# Reading the interface between a minibinder and dUTP diphosphatase

The target, a dUTP diphosphatase from Bacilli: MNVKIKKLHPEASIPVYAKPGDSGFDLVALNDVIIAPGETKKIQTGLAFEIPDGFEMQIRPRSGLTFNTKLRVQLGTIDAGYRGEVGVIVDHLFDGGSLETLFGKNDEVLIHKGMKIAQGVIAPVVRVSFEEVTELSDSERGDGGFGHTGV

The starting design, a 92-residue minibinder: SNELLSAIEAELERIAQDLVRAYGEYRAGRYPSEEAYKRRLEEILRRAEELLRVLEASGSDSKRAKRLRRLIKNAIKNTKKFIRQAEEAMRQ

The site joins a short target helix carrying L99, E100, L102 and F103 to the stretches P37–T40 and D91–G96. The binder meets it with helices 1 and 3. All structures and effects here are computed, and none is measured in an experiment.

Each variant is compared with the working design, the best so far. Mutations always refer to the binder.

## L12R, L71Y, K81E and F82L

Binder L12 touches target L99, and L71 rests on L99, E100 and F103. K81 pairs with target E108, while F82 covers P37, G38 and F94. Do these mutations reduce binding?

Prediction: Yes, they reduce it. No reliable pose emerges. Charging a hydrophobic contact and reversing a salt-bridge charge are both plausible costs.

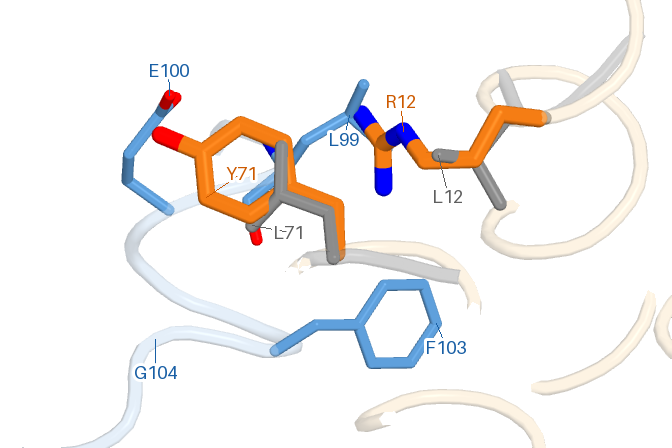
L71Y and L12R overlaid on the earlier pose near L99, E100 and F103, with old side chains gray, new ones orange and target residues blue. Here and below, any dashes link polar atoms that lie close in one sampled model; the description keeps to bonds found in a majority of the models.

## N78K and K81L

Binder N78 hydrogen-bonds to the target's L102 backbone, and K81 pairs with E108. Does this pair of mutations help, hurt or do neither?

Prediction: It helps, and both join the working design. K78 hydrogen-bonds to the target's P37 backbone, lies against F94 and pairs with D107, while L81 touches E39. Lysine's reach probably lets it combine packing with polar contacts.

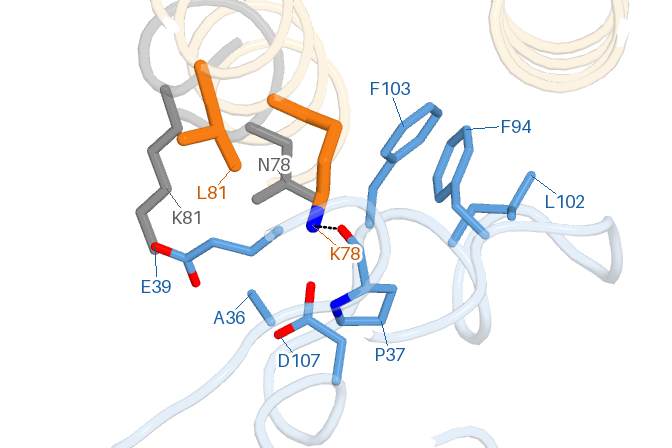
N78K and K81L near target P37, E39, F94 and D107.

## L71W and N74G

Binder L71 rests on target L99, E100 and F103, while N74 touches F103 and hydrogen-bonds to its backbone. Would you say this variant binds more tightly or more loosely?

Prediction: More tightly, so both mutations are kept. W71 retains all three neighbours and adds a hydrogen bond to E100. G74 only grazes F103, and binder R67 loses its E100 salt bridge. Tryptophan's broad ring and NH donor may outweigh those losses.

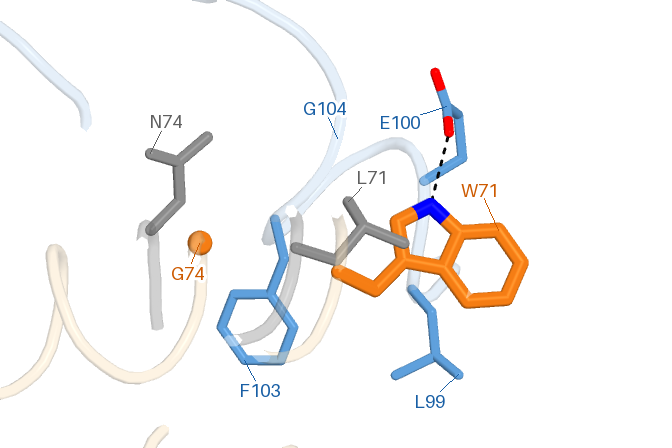
L71W and N74G beside target L99, E100 and F103.

## E13I, W71H, K78I and F82M

Binder E13 touches target L99, and W71 covers L99, E100 and F103. K78 reaches P37 and F94, and F82 meets G38 and F94. Is it correct that this variant outperforms the working design?

Prediction: Incorrect; it falls far behind, without a dependable pose. Losing two large rings and lysine's hydrogen bond may be too much together.

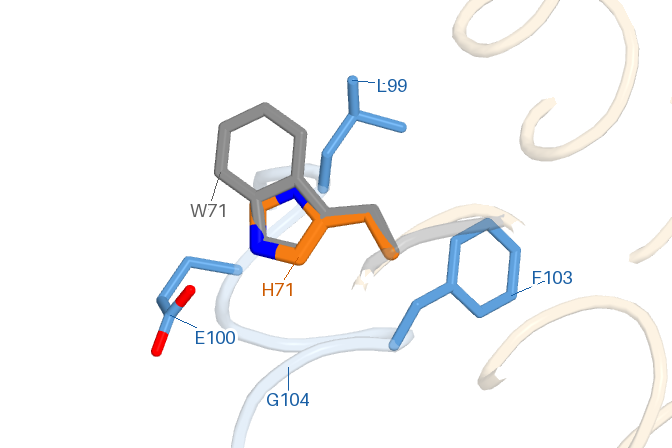
W71H overlaid on the earlier pose near target L99, E100 and F103.

## G74M and Q85R

Binder G74 grazes target F103, while Q85 touches E39 and hydrogen-bonds to the G38 and T40 backbones. Is affinity likely to rise or fall?

Prediction: It likely falls sharply. M74 packs against F103, and R85 pairs with target E39 and bonds to the P37 backbone. However, glutamine's two bonds vanish, binder K78 shifts from P37 toward L102, and L81 leaves E39. This rearrangement may cost more than the new contacts supply.

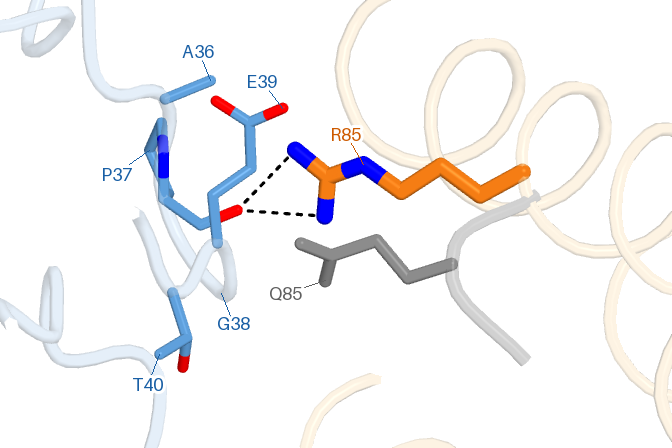
Q85R beside target P37, G38, E39 and T40.

## R70F and W71F

Binder R70 pairs with target E100 and hydrogen-bonds to the G104 backbone. W71 also bonds to E100, amid L99 and F103. Do two phenylalanines reduce binding?

Prediction: Yes, they do. F70 merely brushes target F103 and G104, and F71 keeps L99 and E100 but loses F103. Neither ring offers a hydrogen-bond donor, which probably leaves E100 poorly matched.

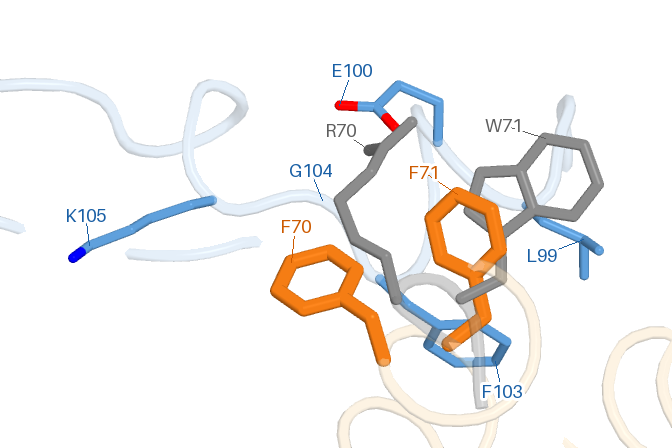
W71F and R70F near target E100, F103 and G104.

## E13D and L19E

Binder E13 touches target L99, and L19 lies against F94 and F103. How would you rate this pair: helpful, harmful or neutral?

Prediction: Very harmful, with no trustworthy pose. Burying a carboxylate against two phenylalanines is the likelier problem, though E13D is not tested separately.

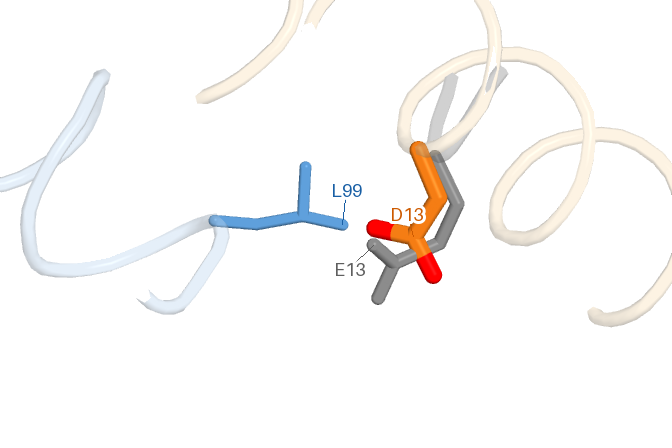
E13D overlaid on the earlier pose beside target L99.

## A75I and F82L

Binder A75 sits against target F103, and F82 against G38 and F94. Will this variant hold the target more tightly or more loosely?

Prediction: Far more loosely, and the model finds no convincing placement. Isoleucine may crowd F103 while leucine underfills the space beside F94.

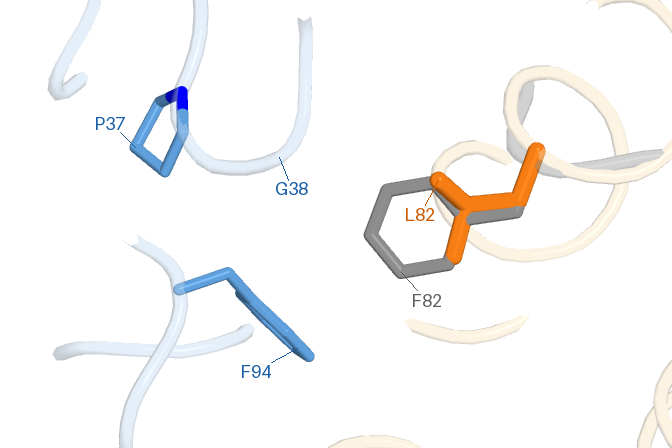
F82L overlaid on the earlier pose near target P37, G38 and F94.

## S60D, W71L, K78Q and L81F

Binder S60, in a loop, has no steady target contact. W71 meets target L99, E100 and F103, K78 meets P37 and F94, and L81 meets E39. Is it fair to expect this variant to outperform the working design?

Prediction: No, it underperforms. D60 makes no lasting contact, while L71, Q78 and F81 keep their neighbours and Q78 adds F103. Target E100 regains binder R67 but loses its bonds to positions 70 and 71, a possible reason for the decline.

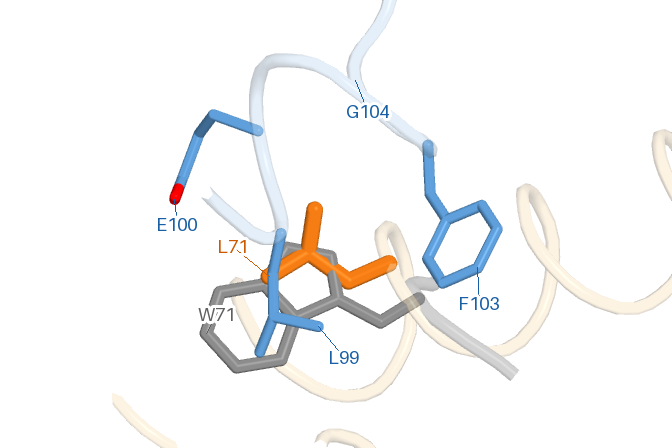
W71L beside target L99, E100 and F103.

## Y26H, S60D, R67N and K80R

None of these four binder residues touches the target steadily in the working design. Is the variant likely to gain or lose affinity?

Prediction: It likely gains, and all four are carried forward. The new residues make no steady contact either, but binder Y23 now hydrogen-bonds to the target's H92 backbone, and both Y23 and R27 touch L93. The effect appears indirect, and the contacts do not reveal which mutation causes it.

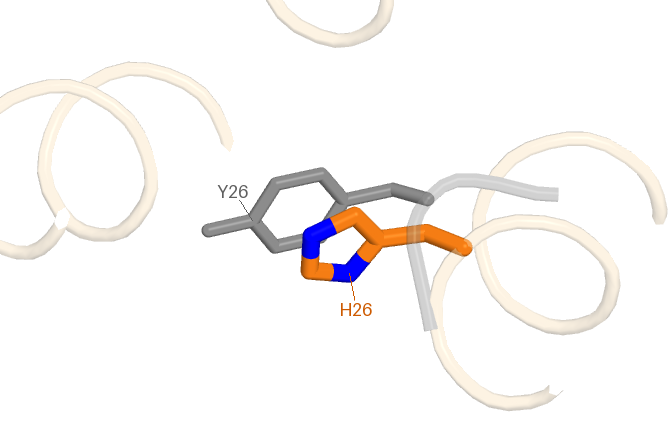
Y26H, with no target residue close enough to draw.

## V20Y and R27G

Binder V20 nestles among target F94, D95, G96 and L102. R27 pairs with D91 and touches L93. Do these mutations weaken binding?

Prediction: Yes, greatly, and no reliable pose remains. Tyrosine may overfill valine's niche, while glycine gives up the salt bridge and could loosen the helix.

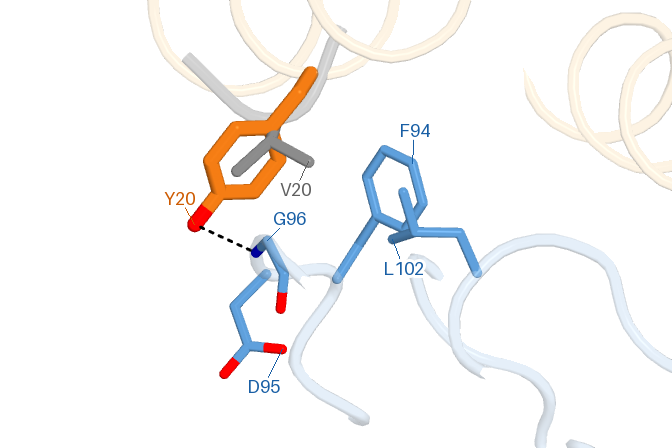
V20Y among target F94, D95, G96 and L102.

## A16S and R27E

Binder A16 touches target F103, and R27 meets D91 and L93. Do these mutations help, hurt or leave binding unchanged?

Prediction: They hurt badly, leaving the placement uncertain. Glutamate would be expected to repel D91, and serine puts a hydroxyl against a nonpolar ring.

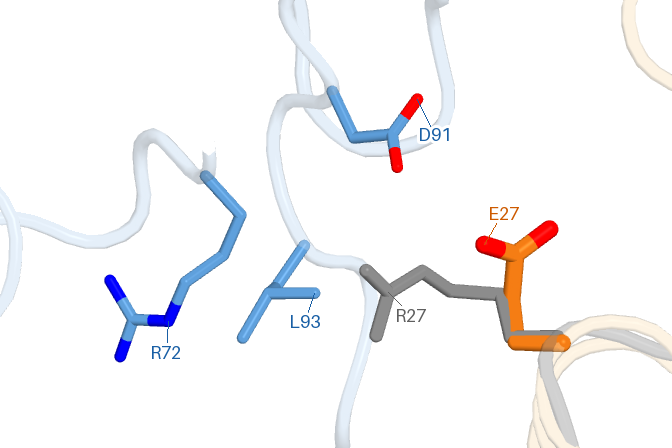
R27E overlaid on the earlier pose near target R72, D91 and L93.

## W71L and Q85M

Binder W71 hydrogen-bonds to target E100, and Q85 to the G38 and T40 backbones; both also pack against the target. Would you expect tighter or looser binding?

Prediction: Looser. L71 still touches target L99, E100 and F103, and M85 touches G38 and E39, but the hydrogen bonds are gone. Packing alone seems an incomplete substitute.

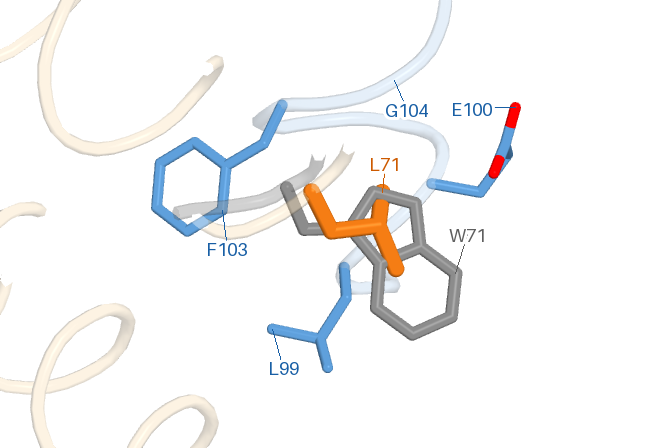
W71L against target L99, E100 and F103.

## E13K, L19E, K78M and L81V

Binder E13 touches target L99, L19 touches F94 and F103, K78 meets P37 and F94, and L81 meets E39. Is it correct that this variant beats the working design?

Prediction: Incorrect; it does far worse and has no credible pose. L19E again accompanies a large loss, consistent with a need for a nonpolar side chain there, although three other mutations cloud the reading.

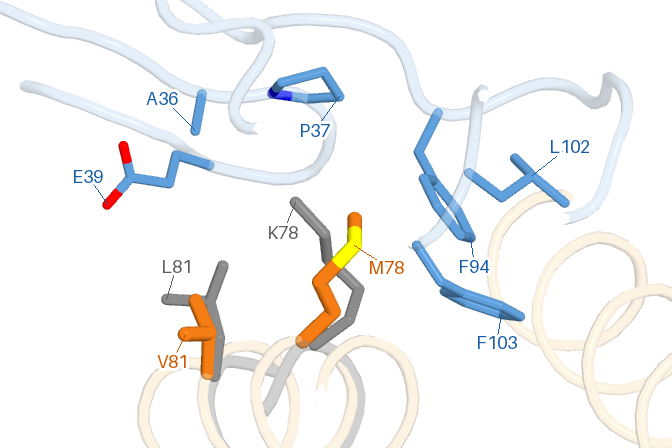
K78M and L81V overlaid on the earlier pose near target P37, E39 and F94.

## R27Y and K78F

Binder R27 pairs with target D91 beside L93, and K78 bonds to the P37 backbone beside F94. Is a gain or a loss of affinity more likely?

Prediction: A large loss. Y27 packs against target D91 and L93, and F78 against P37, F94 and F103. The rings find surface to cover but apparently cannot replace the salt bridge and hydrogen bond.

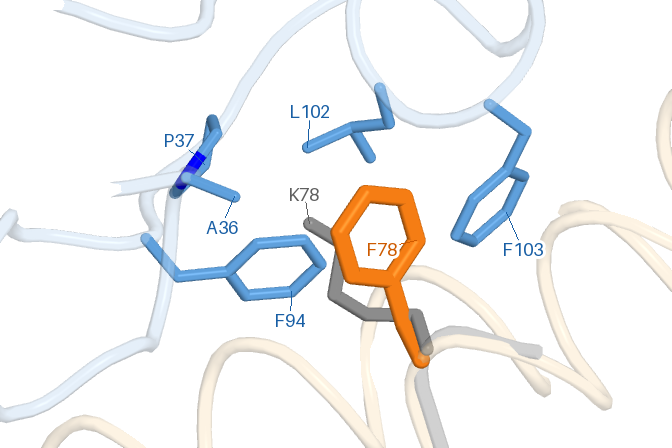
K78F near target P37, F94 and F103.

## A16I, L19Y, Y23M and L81M

Binder A16 and L19 touch target F103, and L19 also meets F94. Y23 covers G38, L93 and F94 and bonds to H92, while L81 touches E39. Does this set reduce binding?

Prediction: Yes, severely, with no dependable pose. Larger residues at 16 and 19 may crowd F103, and methionine cannot reproduce tyrosine's hydrogen bond.

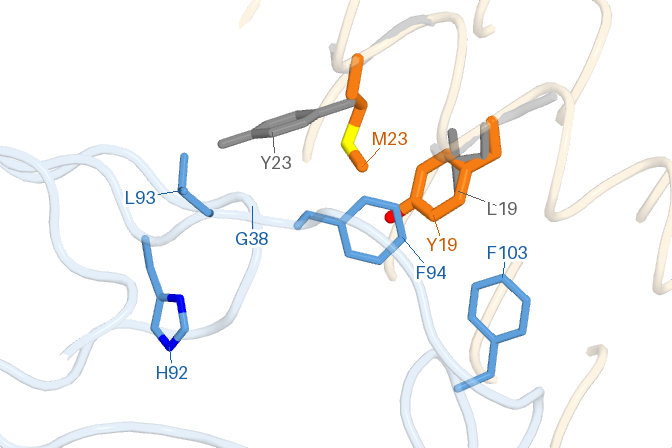
Y23M and L19Y overlaid on the earlier pose near target H92, F94 and F103.

## A16L, R27H, R70S and A75M

Binder A16 and A75 flank target F103, while R27 and R70 pair with D91 and E100, respectively. Is this combination helpful, harmful or neutral?

Prediction: Strongly harmful; the model cannot place it with confidence. Crowding around F103 and removing both arginines are each plausible causes.

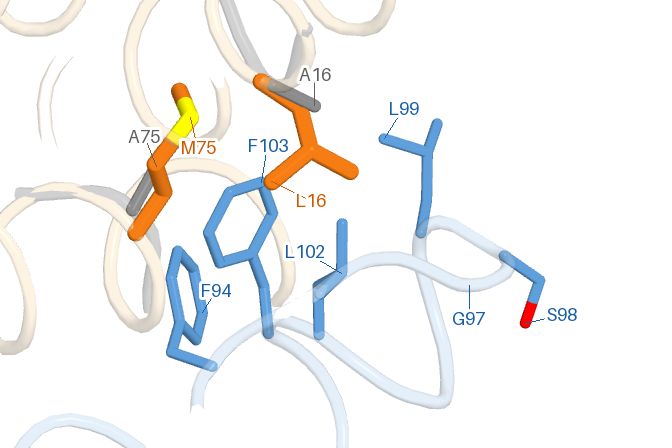
A16L and A75M overlaid on the earlier pose near target L99, L102 and F103.

## L12H and Y23S

Binder L12 touches target L99, and Y23 spans G38, L93 and F94 while bonding to the H92 backbone. Would you say binding tightens or loosens?

Prediction: It loosens greatly, without a reliable pose. Serine is probably too short to fill tyrosine's place, and histidine is a more polar partner for L99.

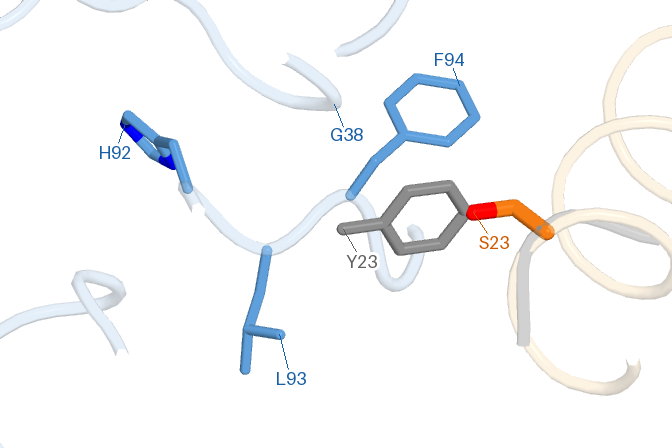
Y23S overlaid on the earlier pose near target G38, H92, L93 and F94.

## The resulting design

The best design overall carries Y26H, S60D, R67N, L71W, N74G, N78K, K80R and K81L. Its modelled interface is confident, and it is predicted to bind far better than the start.

Its sequence: SNELLSAIEAELERIAQDLVRAYGEHRAGRYPSEEAYKRRLEEILRRAEELLRVLEASGDDSKRAKNLRRWIKGAIKKTRLFIRQAEEAMRQ

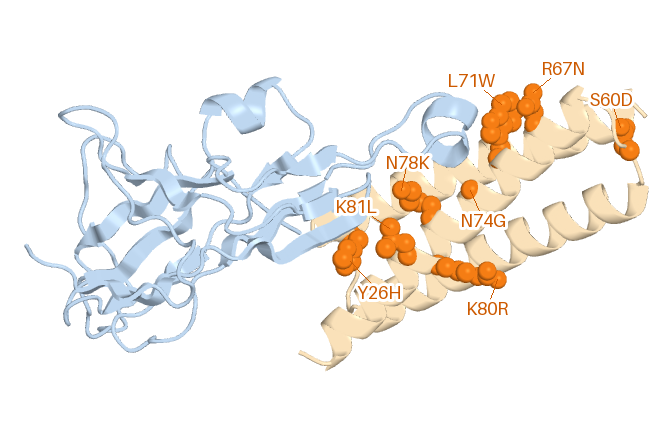
The final complex, with the target pale blue, the binder pale orange and side chains that differ from the start as orange spheres.

## What this target wants

Because mutations come in groups, each position's preference is an inference. The predictions favor a closely fitted nonpolar centre over target F94, L99 and F103: leucines at binder positions 12 and 19, alanines at 16 and 75, valine at 20, and large rings at 23, 71 and 82.

Around that centre, they favor polar partners. Binder R27 pairs with target D91, R70 and W71 engage E100, and Y23, K78 and Q85 hydrogen-bond to the target backbone, with L81 packing beside E39.

They argue against charge at position 19, extra bulk at 16, 20 or 75, smaller side chains at 23, 71 or 82, and trading the surrounding salt bridges and hydrogen bonds for packing alone.